Student: The target is the phosphopantetheine binding protein from Myceligenerans: MTTHDVSKMDSTVTDDLAAAVGESWAEVLGVAPGTPGTFLSLGGHSIAANRLRSRLARLGVTVTLTDLFDDPSLEDLLHTLRGRADTATDDQDEVSR

The starting minibinder is: MSITKSDIIVAFEWIILLKKQVRKNPRRVVRILRRELEIFTDPRFDEAKKEVRKLLKEIEAEA

Predicted starting complex, target first:
């Protein structure tokens, strides 16, 4: 029995995505991982917003400038992105049939 | 590292969003605008810098 196979079942993609988003967030903001706060309160600016949007797009995740300007926490952002992934999955299922 | 065309476009879009917040939270908008000036080191940001300076003057004139 491998101790972590459970995490690779149905929620592994979500956990891996959350970790990658969190890394991108911390890197573009210049803060340590897990630093509490919101995008603008942590020093977010136009270049950081564009870099985060670009990095997340490479992960297949769409973020808007308004999403970041609304000053989300990382948790708020992840919640928003999970809702979009569910919607995008539905669209992709129809397209990829 | 390298500044892209999309960085320039986003800078202007970001300034537009900040303009919409001036009435609600002018001190916060000033803080964020000054942050933009600090990161606008590449000459390709010269027009965005002009917009930021113009907005800062307008906010200061209302104070």
């Amino acid at each position: 029995m491998t101790t972590h196979d459970v995490s690779k079942m149905d929620s592994t993609v979500t956990d891996d995505l959350a970790a990658a988003v969190g890394e991108s967030w911390a890197e573009v903001l210049g803060v340590a991982p897990g630093t509490p706060g919101t995008f603008l309160s942590l020093g977010g600016h136009s270049i950081a917003a564009n870099r985060l949007r670009s990095r997340l797009a490479r992960l297949g995740v769409t973020v808007t400038l308004t999403d970041l300007f609304d000053d989300p926490s990382l948790e708020d952002l992840l919640h928003t992105l999970r809702g979009r992934a569910d919607t995008a999955t539905d669209d992709q299922d129809e397209v990829s049939r | 590292m390298s500044i892209t065309k999309s960085d320039i476009i986003v800078a202007f879009e970001w300034i537009i969003l900040l303009k919409k917040q001036v009435r609600k939270n002018p001190r916060r908008v000033v803080r964020i605008l000054r942050r933009e000036l600090e990161i606008f080191t590449d000459p390709r940001f010269d027009e965005a810098k002009k917009e930021v300076r113009k907005l800062l003057k307008e906010i200061e004139a209302e104070a």

Tutor: Every structure and binding effect here is computed, judged from models of the complex rather than measured.

Student: What happens on mutating the binder's valine 10 to tyrosine and glutamine 21 to tryptophan?

Tutor: The design is predicted to bind much more weakly. Val10, in the first helix, nestles against the target's Ser46, Asn50 and Leu65. Tyrosine hydrogen-bonds to target Arg53 but gives up Ser46 and Leu65, while Trp21 meets target Phe69 as glutamine did. Other contacts along the helix disappear, suggesting that the added bulk disturbs its fit.

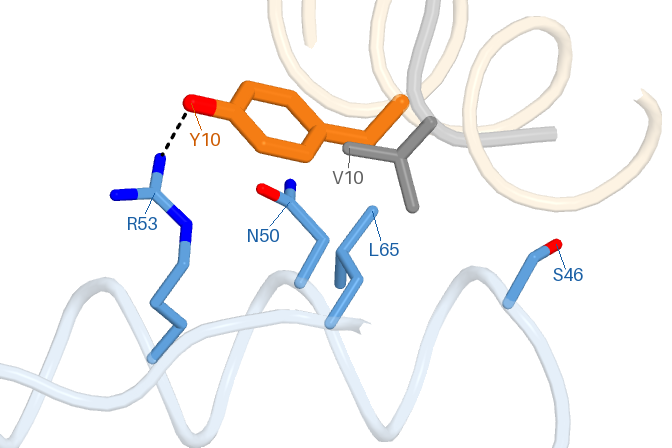
Valine 10 to tyrosine, with the old side chain gray, the new one orange, and target Ser46, Asn50, Arg53 and Leu65 blue. Dashes in these pictures mark polar contacts in a single prediction; the text counts only contacts that most of the models share.

Student: Back on the starting design, what about isoleucine 9 to glutamate with isoleucine 39 to valine?

Tutor: This pair is predicted to bind more tightly and becomes the best design so far. Position 9 has no lasting target contact either way, and Val39, in the second helix, lies against target His45 and Ile47 just as isoleucine did. The contacts don't explain the gain.

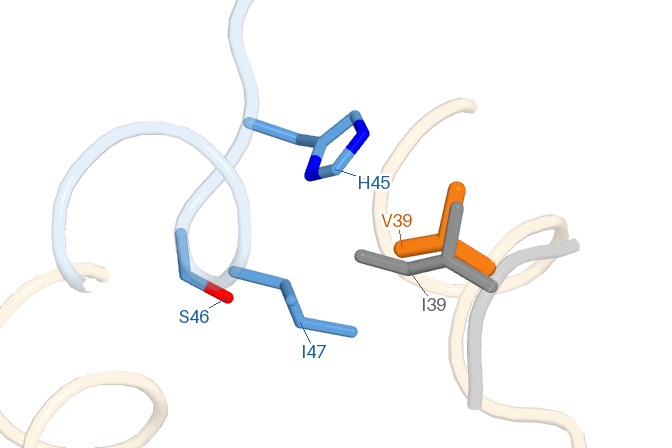
Isoleucine 39 to valine, beside target His45, Ser46 and Ile47.

Student: Building on that, what do phenylalanine 40 to isoleucine and phenylalanine 45 to tyrosine do?

Tutor: They are predicted to weaken binding, so neither stays. Binder Phe40, in a loop, only grazes target Ser46, whereas isoleucine reaches His45 and Ile47. Tyr45, in the third helix, keeps the contact with target Ile47. However, the binder's Val10, Glu13 and Trp14 each lose a partner, so the local gain may cost the first helix its fit.

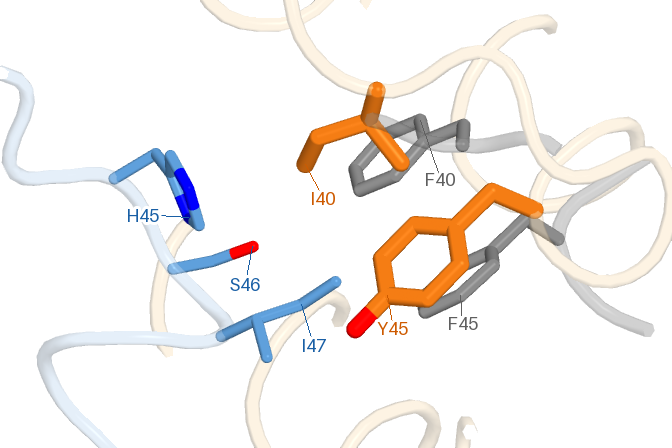
Phenylalanine 40 to isoleucine and phenylalanine 45 to tyrosine, near target His45, Ser46 and Ile47.

Student: And valine 10 to threonine with arginine 28 to leucine?

Tutor: Predicted binding is about the same, and the best design so far stands. Threonine, close to valine in shape, keeps target Leu65 and adds hydrogen bonds to Asn50 and Arg53. Leucine gives up the salt bridge from binder Arg28 to target Asp71, while binder Glu13 gains one to Arg53. These changes may offset each other.

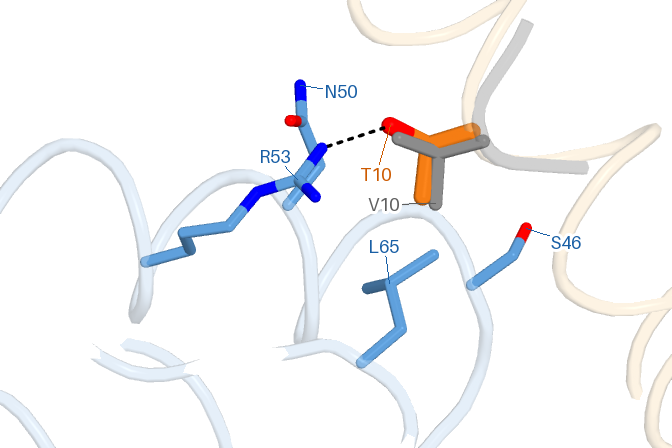
Valine 10 to threonine, among target Ser46, Asn50, Arg53 and Leu65.

Student: The next step is methionine 1 to proline and leucine 18 to alanine.

Tutor: Tighter binding is predicted, making this the best design so far. Position 1 has no stable target contact before or after, and Ala18 still touches target Phe69. Binder Ile32 now reaches that ring too, and Arg28 trades its salt bridge for a hydrogen bond to the Phe69 backbone. Alanine may let Phe69 settle closer to the second helix, though proline could also contribute.

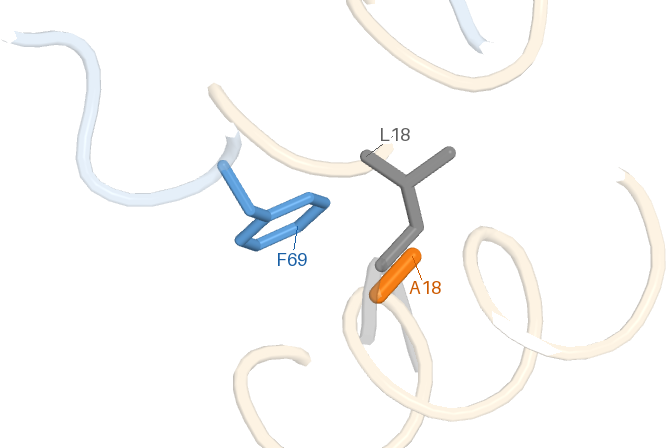
Leucine 18 to alanine, next to target Phe69.

Student: With those carried forward, how do tryptophan 14 to alanine and arginine 35 to methionine fare?

Tutor: The design is predicted to bind far more weakly. Binder Trp14 spreads across target Phe39, His45, Ser46, Ala49, Leu68 and Phe69; alanine retains only Phe69, probably leaving a hollow. Binder Arg35 hydrogen-bonds to the backbone of target Leu40 and Gly44, whereas methionine simply rests against His45.

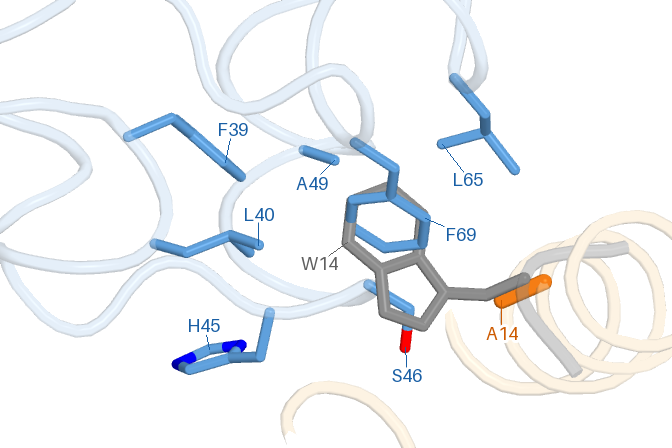
Tryptophan 14 to alanine, with target residues including Phe39, His45, Ala49 and Phe69.

Student: What about glutamate 36 to phenylalanine and valine 39 to serine?

Tutor: Much weaker binding is expected. Binder Glu36 accepts hydrogen bonds from both the backbone and side chain of target Ser46. That serine begins a helix, where exposed backbone NH groups suit an oxygen partner, and phenylalanine has none to offer. Ser39 also loses target Ile47 and hardly reaches His45.

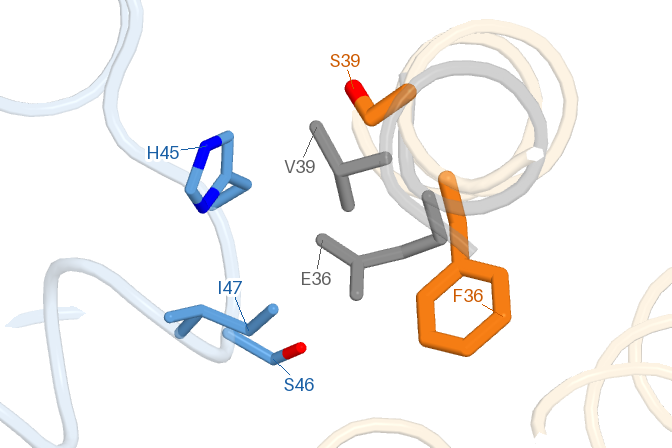
Glutamate 36 to phenylalanine and valine 39 to serine, by target His45, Ser46 and Ile47.

Student: Suppose we change aspartate 7 to methionine and valine 39 to asparagine.

Tutor: That design is predicted to bind more weakly. Binder Asp7 hydrogen-bonds to target Asn50 and forms a salt bridge with Arg51; methionine merely leans on Asn50. The hydrogen bonds from binder Ser2 to Arg51 and Ser6 to Asn50 vanish too. Asn39 gains a hydrogen bond to target His45 but loses the hydrophobic contact with Ile47.

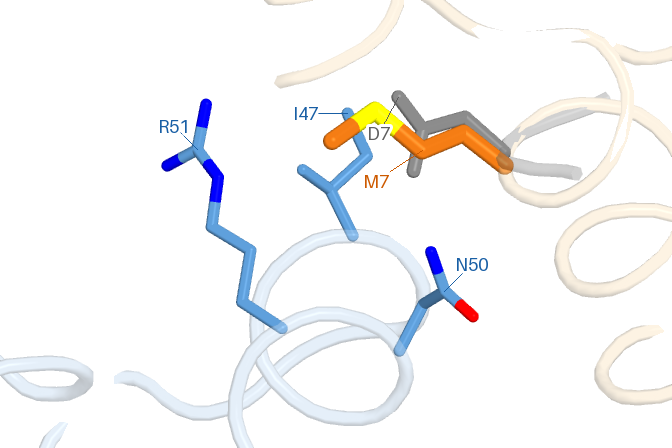
Aspartate 7 to methionine, near target Ile47, Asn50 and Arg51.

Student: How about aspartate 7 to lysine with leucine 17 to phenylalanine?

Tutor: Again the prediction is weaker binding. Phe17 keeps leucine's contacts with target Leu65 and Phe69 and adds Thr66. Lysine, though, puts a positive charge near target Arg51 and lies against Ile47 instead. The polar network around Asn50 and Arg51 comes apart, which plausibly outweighs any benefit from the ring.

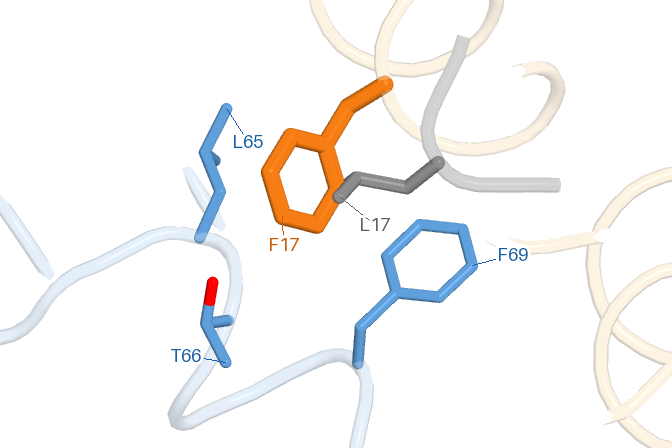
Leucine 17 to phenylalanine, beside target Leu65, Thr66 and Phe69.

Student: And alanine 11 to glutamate with glutamate 36 to leucine?

Tutor: Together they are predicted to weaken binding greatly. Binder Ala11 only brushes target Ser46, and Glu11 now hydrogen-bonds to it. Leu36, however, has no lasting target contact, and the bond to the Ser46 backbone is gone. A glutamate supplied from the first helix apparently cannot stand in for the original.

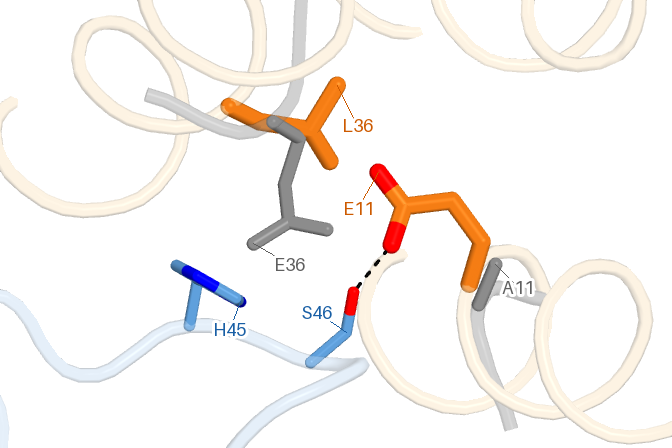
Glutamate 36 to leucine and alanine 11 to glutamate, near target His45 and Ser46.

Student: What comes of tryptophan 14 to tyrosine and arginine 35 to isoleucine?

Tutor: Predicted binding is essentially unchanged, so the best design so far remains. Tyrosine loses target Phe39 and Leu68 but still covers His45, Ser46, Ala49 and Phe69. Ile35 replaces arginine's backbone hydrogen bonds with packing against target Leu40 and His45, and binder Gln21 and Arg28 gain hydrogen bonds to Asp70. Another aromatic ring seems able to do much of tryptophan's job.

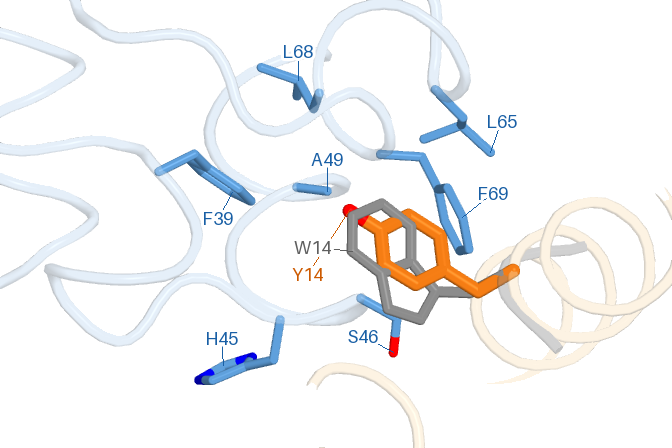
Tryptophan 14 to tyrosine, with target residues including His45, Ser46, Ala49 and Phe69.

Student: And tryptophan 14 to isoleucine with arginine 35 to tyrosine?

Tutor: This version is predicted to bind much more weakly. Ile14 touches target Ser46, Leu65 and Phe69 but misses Phe39, His45, Ala49 and Leu68. Tyr35 lies along target Gly43, Gly44 and His45 without arginine's hydrogen bonds. Position 14 seems to need a broad ring as well as hydrophobicity, although its partner mutation differs each time.

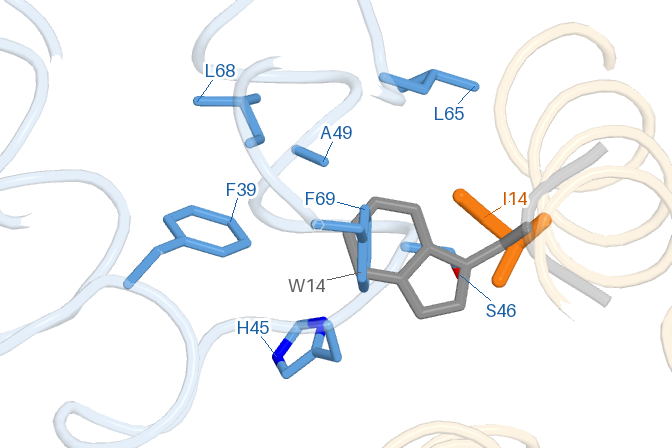
Tryptophan 14 to isoleucine, with target residues including Ser46, Ala49, Leu65 and Phe69.

Student: What does the step of alanine 11 to leucine and valine 39 to phenylalanine give?

Tutor: A large drop in predicted binding. Leu11 makes fuller contact with target Ser46, while binder Phe39 keeps target His45 but loses Ile47. Binder Arg28 also loses its bond to the Phe69 backbone. Either larger side chain could be crowding the interface.

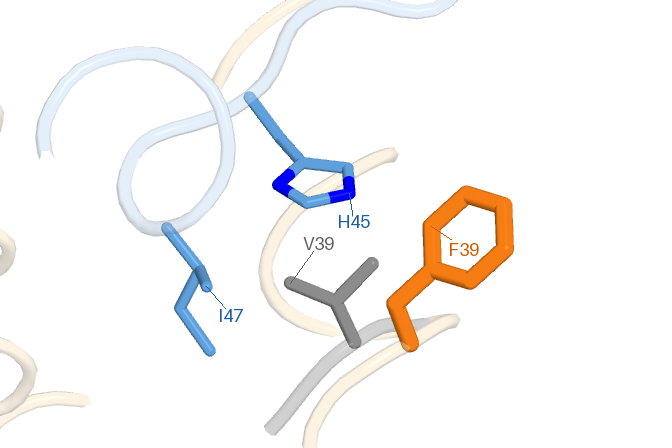
Valine 39 to phenylalanine, beside target His45 and Ile47.

Student: How do arginine 31 to lysine and arginine 35 to asparagine compare?

Tutor: The design is predicted to bind more weakly. Position 31 has no steady target partner either way. Asn35 only skims target Gly43 and Gly44, losing the backbone hydrogen bonds and the His45 contact. It is probably too short for those bonds, and lacks the compensating packing that isoleucine offered.

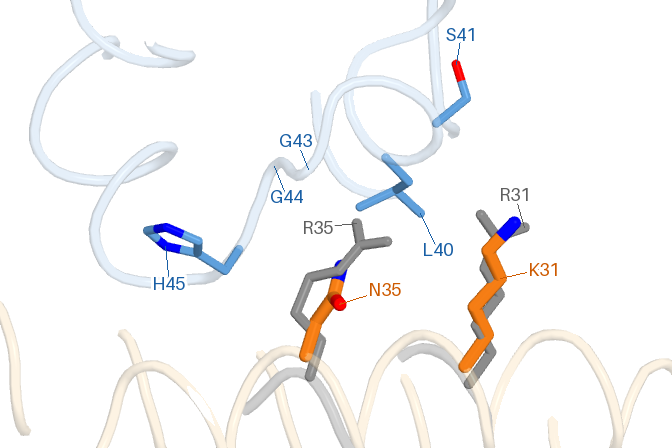
Arginine 35 to asparagine and arginine 31 to lysine, with target Leu40, Ser41, Gly43, Gly44 and His45.

Student: What about serine 6 to isoleucine and aspartate 7 to isoleucine?

Tutor: Predicted binding becomes far weaker. Both original residues hydrogen-bond to target Asn50, which their replacements' side chains cannot do. Ile6 scarcely touches it, Ile7 meets target Ile47, and both the salt bridge and binder Ser2's bond to Arg51 are lost. Hydrocarbon seems a poor match for this polar patch.

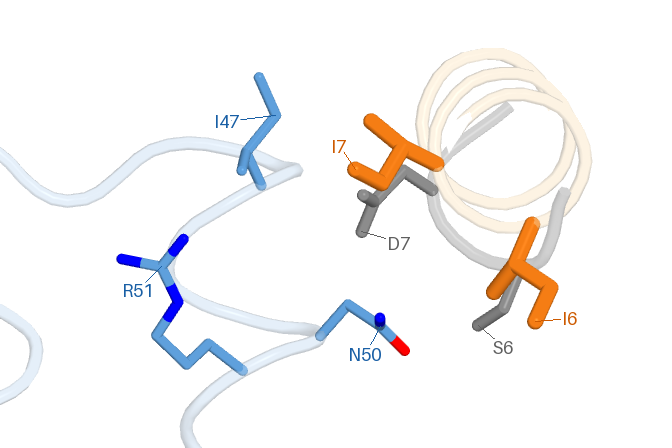
Aspartate 7 to isoleucine and serine 6 to isoleucine, near target Ile47, Asn50 and Arg51.

Student: And arginine 35 to lysine with glutamate 36 to arginine?

Tutor: The pair is predicted to bind much more weakly. Lys35 keeps the charge but holds none of arginine's contacts with the target. Arg36 still hydrogen-bonds to target Ser46, but no longer to its backbone, probably because an arginine side chain donates hydrogen bonds where an acceptor is needed.

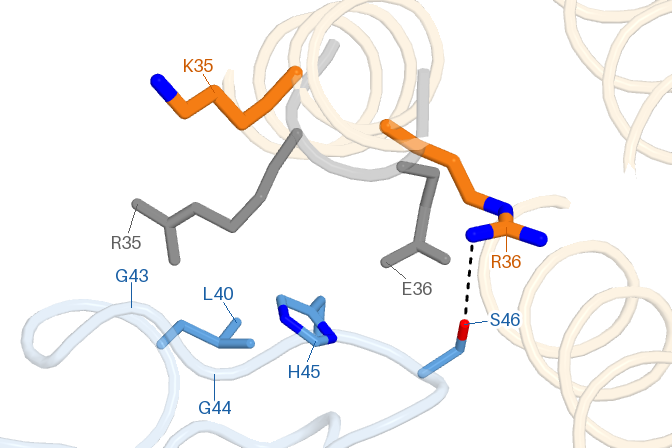
Glutamate 36 to arginine and arginine 35 to lysine, by target Leu40, Gly43, Gly44, His45 and Ser46.

Student: What happens with isoleucine 3 to tryptophan and aspartate 7 to leucine?

Tutor: Weaker binding is predicted. Binder Ile3 grazes target Ile47, and tryptophan finds no stable contact. Leu7 sits against target Ile47 and Asn50, but the polar links from binder positions 2, 6 and 7 disappear, as with every replacement of Asp7.

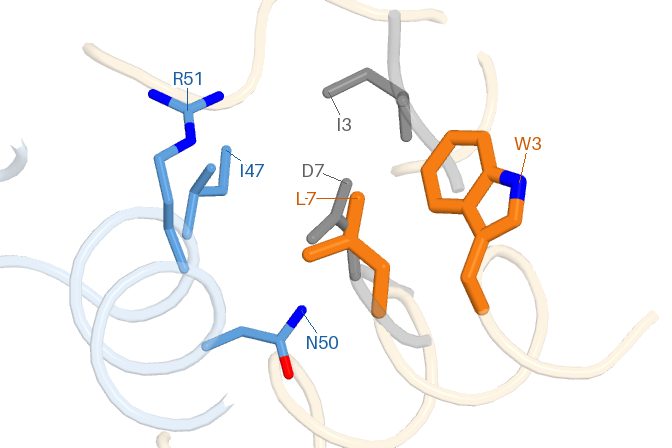
Aspartate 7 to leucine and isoleucine 3 to tryptophan, near target Ile47, Asn50 and Arg51.

Student: And threonine 4 to aspartate with glutamate 36 to glutamine?

Tutor: The design is predicted to bind about as tightly, so neither mutation is kept. Position 4 stays marginal, just brushing target Asn50. Gln36 preserves the hydrogen bonds to the backbone and side chain of target Ser46 and adds contact with His45. This suggests that a well-placed acceptor matters more here than negative charge.

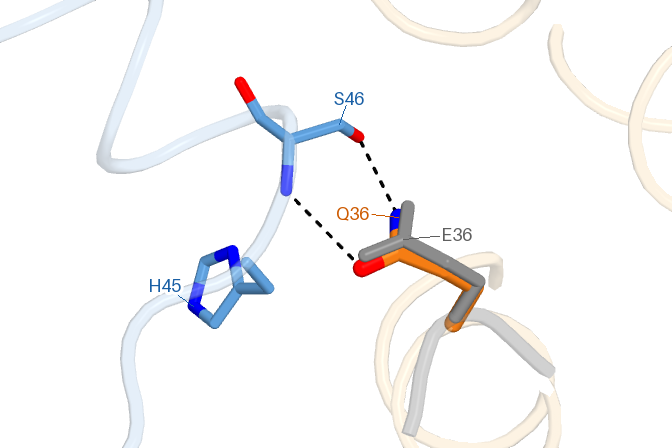
Glutamate 36 to glutamine, beside target His45 and Ser46.

Student: Which design is best overall?

Tutor: The one combining methionine 1 to proline, isoleucine 9 to glutamate, leucine 18 to alanine and isoleucine 39 to valine. It is predicted to bind more tightly than the start, with a confidently modelled interface.

Its sequence is: PSITKSDIEVAFEWIILAKKQVRKNPRRVVRILRRELEVFTDPRFDEAKKEVRKLLKEIEAEA

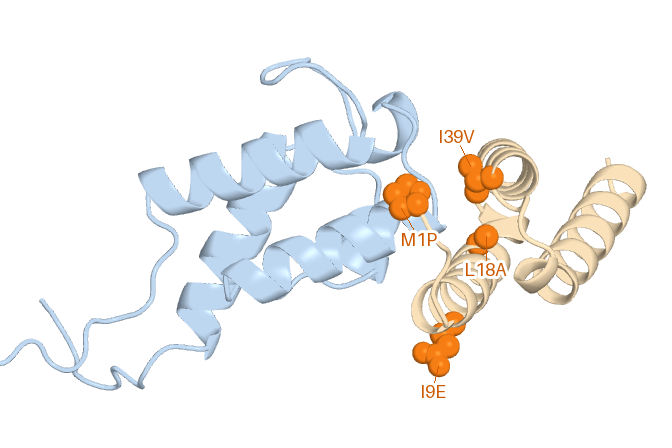
The final complex, with the target pale blue, the binder pale orange and side chains differing from the start as orange spheres.

Student: So what does this target want from a binder?

Tutor: Mutations came in pairs, so individual roles are inferred. The predictions favor a large aromatic at binder position 14, tryptophan or perhaps tyrosine, over the patch around target Ala49 and Phe69. Beside it, they favor compact valine or threonine at 10, with Leu17, Ala18 and Ile32 surrounding Phe69.

They also favor polar anchors: binder Asp7, supported by Ser6, facing target Asn50 and Arg51, and glutamate or glutamine at 36 accepting a hydrogen bond from the Ser46 backbone. Arginine at 35 suits the target backbone at Leu40 and Gly44, though isoleucine is tolerated alongside Tyr14. Position 39 appears to need a modest branched hydrophobic residue that reaches target His45 and Ile47.

The models argue against hydrophobic or positive residues at 7 and 36, nonaromatic ones at 14, bulky rings at 10 and 39, and small polar residues at 35 and 39.